# Side-chain swaps in a minibinder against CheW

The target was the chemotaxis protein CheW from Cyanobacteriota.

Target sequence: MKSALIKSKVNGSKQLHQEAANSLKVVMFEMGDVKLALPIYNVAKVLRKTAIYGSGLHGVGIAHLGDREVTVVDLHQRLFQASSIKDPAKNSYLMVVKNRQDELFGIPVAVVPTLMEIALSYVRVLPDSYRNADIFGFATHVAVIPAMETSTTIFLLDVDQLLANSK

Starting binder sequence: SDEEAKEYMISQGASPSTADRRIALYKSFIAEYGPLTQENFDEKWDRFEEVVEEDGDFEEDDSDYFWIYYQLAVN

This is the structural model for those sequences.
Amino acid sequence: MKSALIKSKVNGSKQLHQEAANSLKVVMFEMGDVKLALPIYNVAKVLRKTAIYGSGLHGVGIAHLGDREVTVVDLHQRLFQASSIKDPAKNSYLMVVKNRQDELFGIPVAVVPTLMEIALSYVRVLPDSYRNADIFGFATHVAVIPAMETSTTIFLLDVDQLLANSK
Amino acid sequence: SDEEAKEYMISQGASPSTADRRIALYKSFIAEYGPLTQENFDEKWDRFEEVVEEDGDFEEDDSDYFWIYYQLAVN
């Protein structure tokens, strides 16, 4: 069964012909026990072991990608109050993402992100009960995917909020 | 599929000819060094980066799109 179509920024008129219909392709990654995802078209590339500079103060660093500097948002710091930038085990990969203004920024992650397809019928607007949680500033929706023993919850991030909330 | 990977690269700014060249490179790599699996992916990514550094005819770092090719065309 499929739910209403999600009209995200990925749908900015170019989802691969798609069928915008009944599912959304996302890049899923984990931080601690939290599963997070972004639409694939907001992800420009995924890199390994990219040096990140800065103290990690306020959850922000800098990476050099070729001849440009890219802001790195330490999402682990924002979710768990513990920086990932100085821990190689937590920053083995860098997702390079692009917001609505085509600005690039990086999100360090510990485990290689994976592509998955989420049926829209499992997607819900994030409940107001999360308004006080740190994730509320970054996610607008959540997917609750049935599984054999328990459902899997994946928070769907809003790329436009990630940089805006890095202050 | 290769078509999905090509469309993705074009959507991210690659010219069609650059996307075609990258896909040919990835397919040639797989043909020479063996199939990509979830178990061996990190090792093959390391090997791919070495191959790219040794092949002198690159205009930019083609290894930046190896992960997405794996996700869209292979996995």

All structures and effects on binding described here were computed predictions, not measurements.

## Trial 1

Swapping the binder's Glu7 to Ser, Trp67 to Glu and Gln71 to Lys was predicted to be very harmful. On helix 4, Trp67 had rested against target Val27, Val46, Pro113 and Thr114 and hydrogen-bonded to the Pro113 backbone, while Gln71 bonded to the backbone of target Leu115. Glu7 had no steady partner.

The variant could not be placed reliably. Bringing charges to this largely nonpolar surface was a plausible cause, though no single swap could be blamed. The starting binder remained the working design.

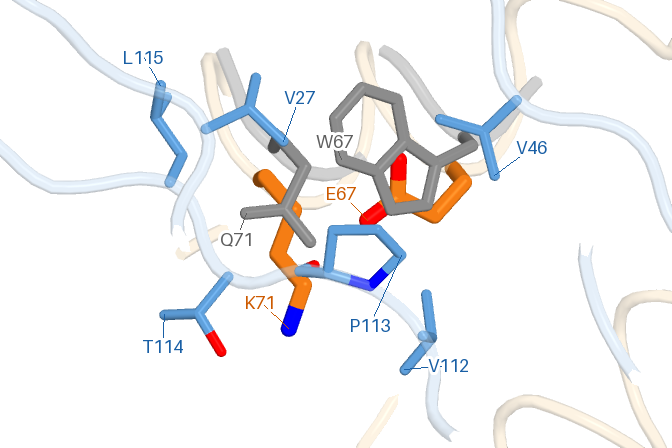
Trp67 to Glu and Gln71 to Lys near target Val27, Pro113 and Leu115, with old side chains gray, new ones orange and target residues blue. Dashes in these pictures mark polar contacts in a single prediction; the description keeps to bonds found in a majority of the models.

## Trial 2

Binder Asp46 to Gln, Asp64 to Leu and Trp67 to Phe were together predicted to be very harmful, and were dropped. Asp46 had formed a salt bridge with target Arg48, and Asp64 with target Lys45. The swaps removed both charges, along with the indole NH that bonded to target Pro113. No dependable arrangement emerged to show what the replacements did.

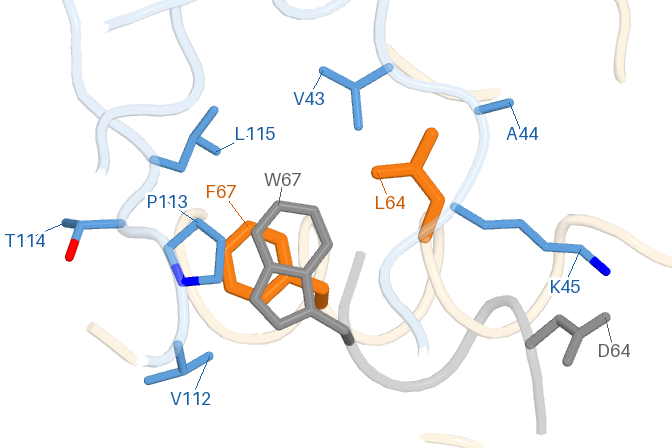
Trp67 to Phe and Asp64 to Leu near target Lys45, Pro113 and Thr114.

## Trial 3

The binder swaps Glu7 to Ala, Asp42 to Glu and Trp67 to Phe were predicted to be harmful, so the working design stood. Asp42 had hydrogen-bonded to target Tyr93, and glutamate kept its charge on a longer arm. Either that length or the smaller ring at 67 might have spoiled the fit, but the modelled complex was too uncertain to say.

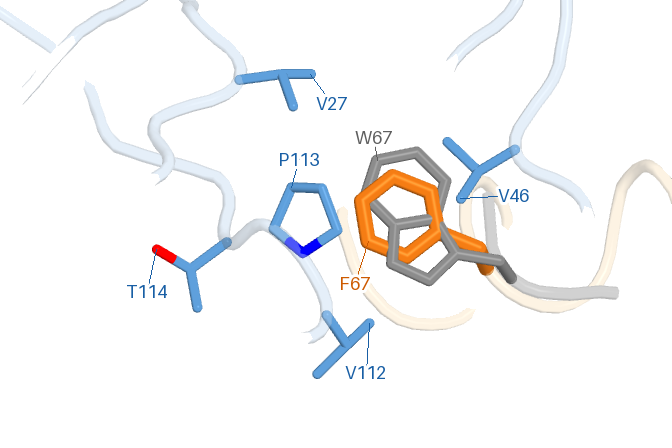
Trp67 to Phe beside target Val27, Val46 and Pro113.

## Trial 4

Changing binder Tyr8 to Trp was predicted to be harmless, without any gain. From helix 1, tyrosine had hydrogen-bonded to the backbone of target Val43 and Ala44; tryptophan instead lay against Ile40, Tyr41 and Ala44. The nonpolar contact apparently just made up for the lost bonding, and the swap was not kept.

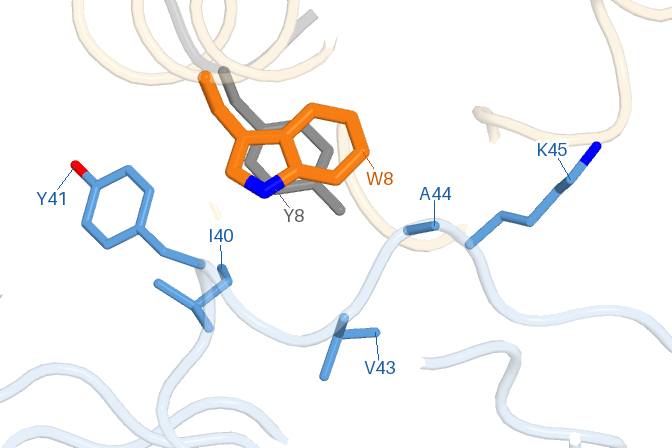
Tyr8 to Trp beside target Ile40, Tyr41, Val43 and Ala44.

## Trial 5

Shortening binder Glu49 to Asp was predicted to be neutral. Glutamate had formed a salt bridge with target Arg48, which aspartate only grazed, but binder Asp42 picked up a bridge to the same arginine. The acids of helix 3 seemed able to cover for one another. The working design retained Glu49.

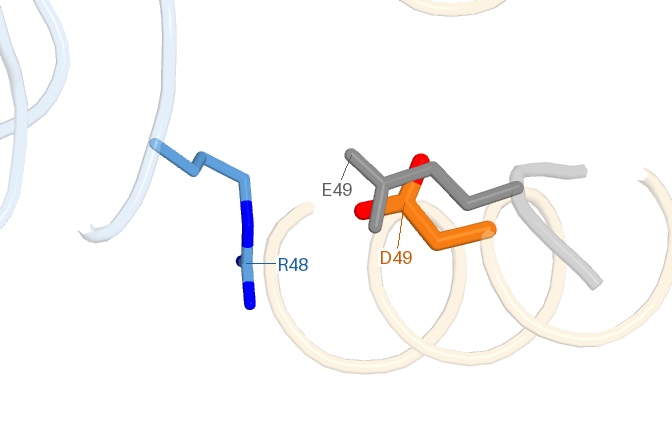
Glu49 to Asp beside target Arg48.

## Trial 6

Binder Asp64 to Asn, Trp67 to Leu and Gln71 to Phe made a combination predicted to be harmful, and it was set aside. Helix 4 gave up the charge that paired with target Lys45 and the groups that bonded to the target backbone at Pro113 and Leu115. The binder's position became uncertain, leaving each swap's share unresolved.

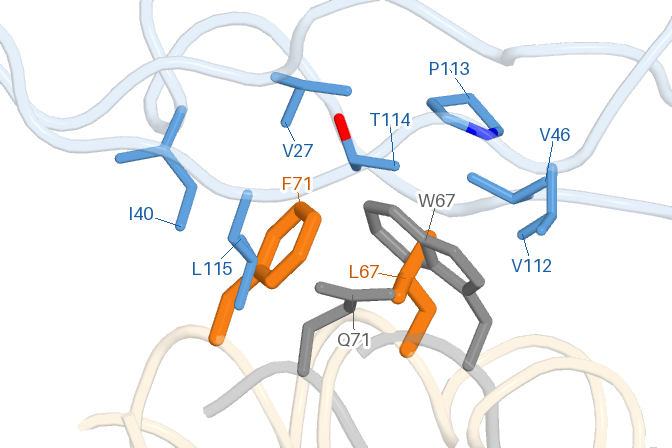
Trp67 to Leu and Gln71 to Phe near target Val27, Pro113 and Leu115.

## Trial 7

Swapping binder Tyr8 to Phe was predicted to be helpful, and this became the working design. Without its hydroxyl, the ring traded backbone hydrogen bonds for contact with target Ile40 and Ala44, and binder Gln12 also settled against Ala44. This patch seemed to suit a compact nonpolar ring. Tryptophan had reached it too, but its bulk may have cancelled the benefit.

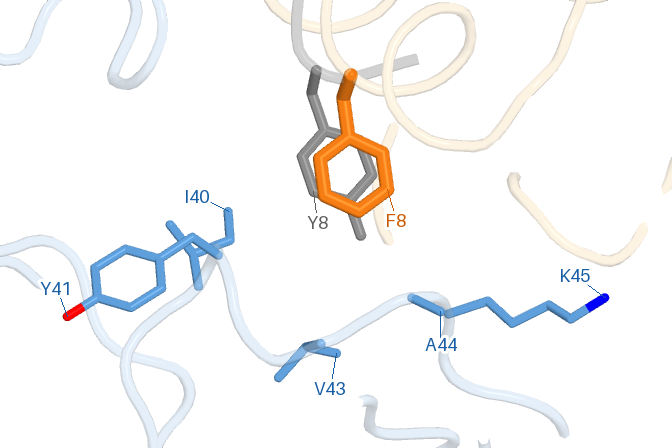
Tyr8 to Phe beside target Ile40, Val43 and Ala44.

## Trial 8

Together, binder Gln12 to Tyr, Trp45 to Ile and Asp64 to Phe were predicted to be harmful. Gln12 had hydrogen-bonded to target Lys98, whereas tyrosine bonded to the backbone of Ile40 and Val43. Trp45 had spanned target Val46, Leu47, Arg48 and Tyr93, but isoleucine reached only Arg48. Phe64 touched target Lys45 and Val46 without the old salt bridge.

The binder shifted, and its Phe8 lost target Ala44. New salt bridges, from binder Glu49 to Arg48 and binder Asp61 to Lys45, evidently did not compensate. None of the swaps was kept.

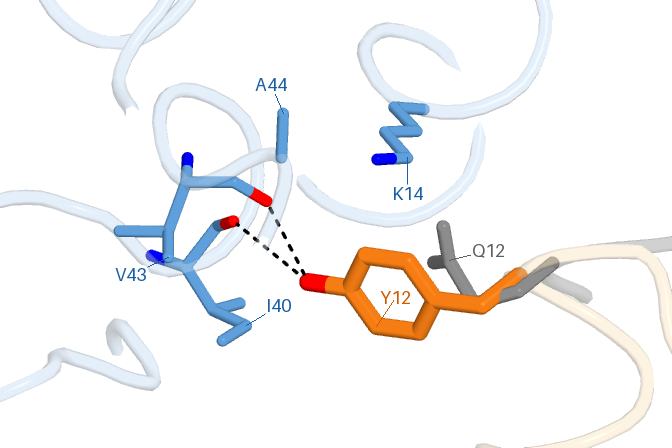
Gln12 to Tyr near target Ile40, Val43 and Ala44, with the old binder laid onto the new pose.

## Trial 9

The prediction for binder Glu4 to Ser, Asp42 to Tyr and Glu60 to His was very harmful, and the working design stayed unchanged. Glu4 had paired with target Lys25, and Asp42 had engaged target Arg48 and Tyr93; Glu60, in a loop, had no regular contact. Losing acids opposite basic residues was a likely cause, although no trustworthy complex was available to check.

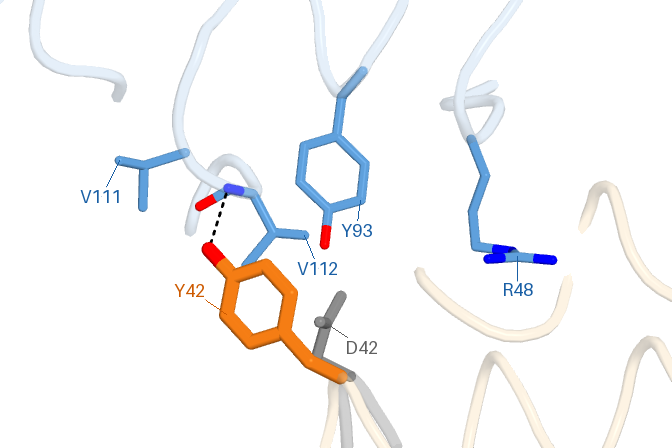
Asp42 to Tyr near target Arg48, Tyr93 and Val112.

## Trial 10

On its own, binder Trp67 to Phe was predicted to be very harmful. Phenylalanine touched target Val46, Val112 and Pro113, but lost Val27, Thr114 and the hydrogen bond to the Pro113 backbone. Binder Phe8 also lost target Ile40, and binder Leu72 moved from target Leu115 to Ile40. The site appeared to need the indole's breadth, its NH, or both, and Trp67 stayed.

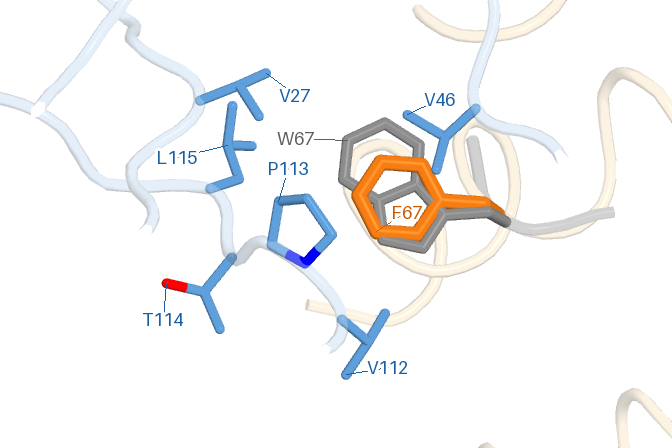
Trp67 to Phe among target Val27, Val46, Val112, Pro113 and Thr114.

## Trial 11

Swapping binder Phe8 to Glu, Glu60 to Pro and Leu72 to Asn was predicted to be very harmful. Phe8 had covered target Ile40 and Ala44, and Leu72 had leaned on target Leu115. Polar replacements probably matched these greasy surfaces poorly, though proline could also have strained the loop. The variant had no reliable placement and was discarded.

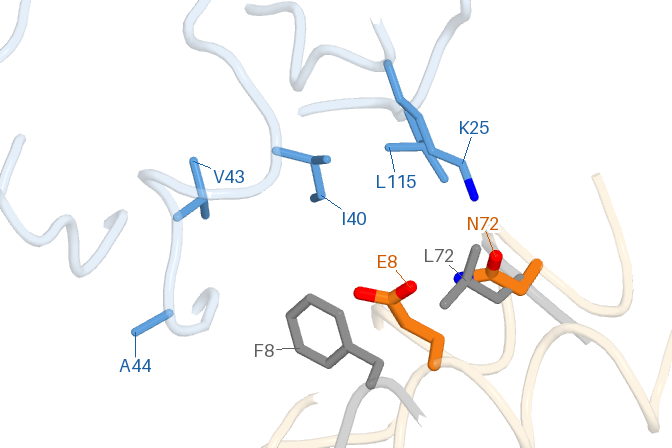
Phe8 to Glu and Leu72 to Asn near target Ile40, Ala44 and Leu115.

## Trial 12

Binder Asp64 to Gln was predicted to be harmful and was not adopted. Glutamine still lay against target Lys45 and Leu47, but a hydrogen bond replaced the salt bridge to Lys45. Elsewhere, binder Asp46 lost a bridge to target Lys49, while binder Glu49 gained one to Arg48. A short acid seemed the better match for this basic stretch.

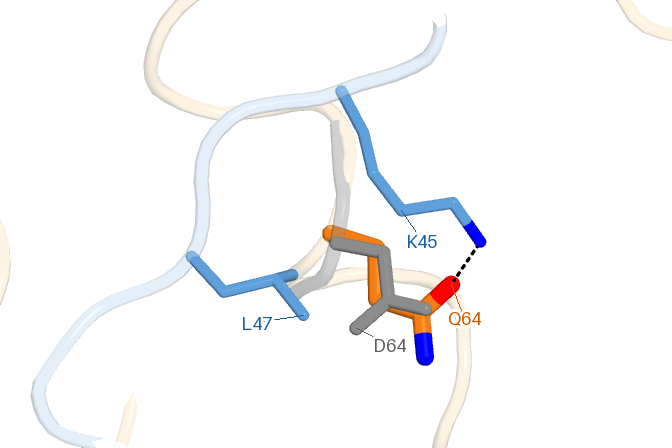
Asp64 to Gln beside target Lys45 and Leu47.

## Trial 13

Binder Gln12 to Asn, Leu36 to Ile and Tyr69 to Leu were jointly predicted to be helpful, and all entered the working design. Asn12 preserved the contact with target Ala44 and the hydrogen bond to Lys98, while positions 36 and 69 had no lasting target contact before or after.

Binder Phe8 gained target Val43, and Glu49 bridged to target Arg48. Meanwhile, binder Trp45, Asp64 and Trp67 lost their packing against target Val46, Lys45 and Thr114, respectively. These mixed changes did not clearly explain the gain or single out a swap.

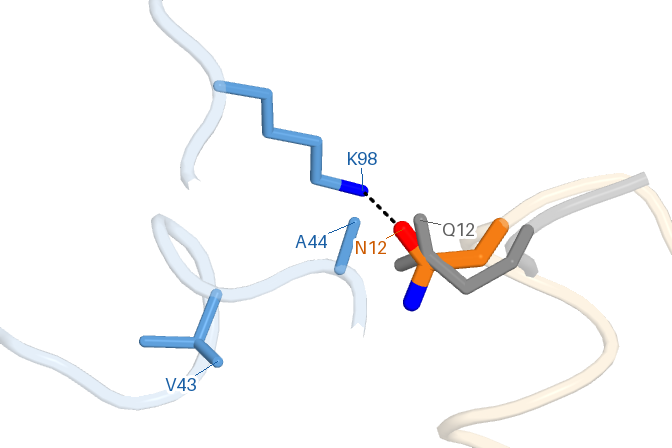
Gln12 to Asn beside target Val43, Ala44 and Lys98.

## Trial 14

The swap of binder Arg22 to Ile was predicted to be helpful and was carried forward. Neither side chain at this helix 2 position made steady contact with CheW, so the interface offered no explanation. An effect on the binder's own fold was one possibility.

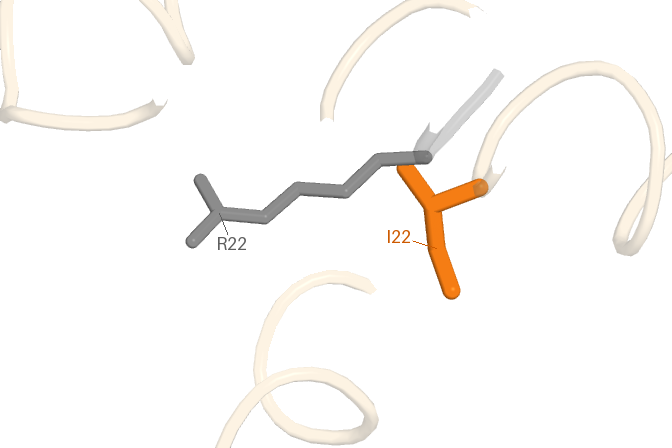
Arg22 to Ile, with no target residue close enough to be drawn.

## Trial 15

Changing binder Trp45 to Lys was predicted to be very harmful. Tryptophan had lain across target Leu47, Arg48 and Tyr93; lysine kept only Arg48 and put a positive charge beside it. Lost packing and repulsion probably outweighed the new contact between binder Gln38 and target Val112 and the restored bridge from binder Asp64 to Lys45. The working design kept Trp45.

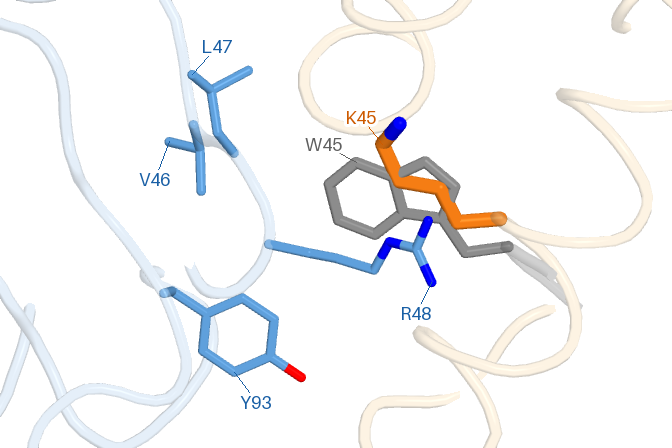
Trp45 to Lys beside target Leu47, Arg48 and Tyr93.

## The final design

The best design came from trial 14 and carried Tyr8 to Phe, Gln12 to Asn, Arg22 to Ile, Leu36 to Ile and Tyr69 to Leu. Its predicted binding was far better than that of the starting binder, and its interface was modelled with confidence.

Final binder sequence: SDEEAKEFMISNGASPSTADRIIALYKSFIAEYGPITQENFDEKWDRFEEVVEEDGDFEEDDSDYFWILYQLAVN

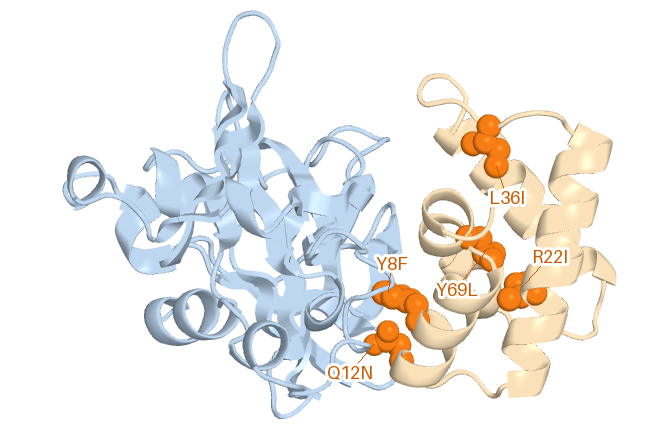
The final complex, with the target pale blue, the binder pale orange and side chains that differ from the start as orange spheres.

## What CheW wants from a binder

The predictions most clearly favored tryptophan at binder positions 45 and 67. In the final design, Trp45 covered target Leu47, Arg48 and Tyr93, while Trp67 sat against target Val27, Val43 and Val46 and bonded to the Pro113 backbone. At position 8, facing target Ile40 and Ala44, phenylalanine fared better than tyrosine or tryptophan.

Around these rings, the favored design set acids against CheW's basic residues: Glu4 at Lys25, and Asp42, Asp46 and Glu49 at Arg48, with position 49 tolerating a shorter acid. Aspartate beat glutamine at binder position 64, although its salt bridge was absent from the final model. Binder Asn12 and Gln71 supplied amides for target Lys98 and the Pro113 and Leu115 backbone, and Phe41 and Leu72 covered target Val112 and Leu115, but none was tested alone. Away from the interface, isoleucine was preferred to arginine at binder position 22.

The predictions argued against shrinking Trp67, even to phenylalanine, and against placing lysine at position 45 beside target Arg48. Less directly, they discouraged stripping several interface acids at once or making positions 8 and 72 strongly polar.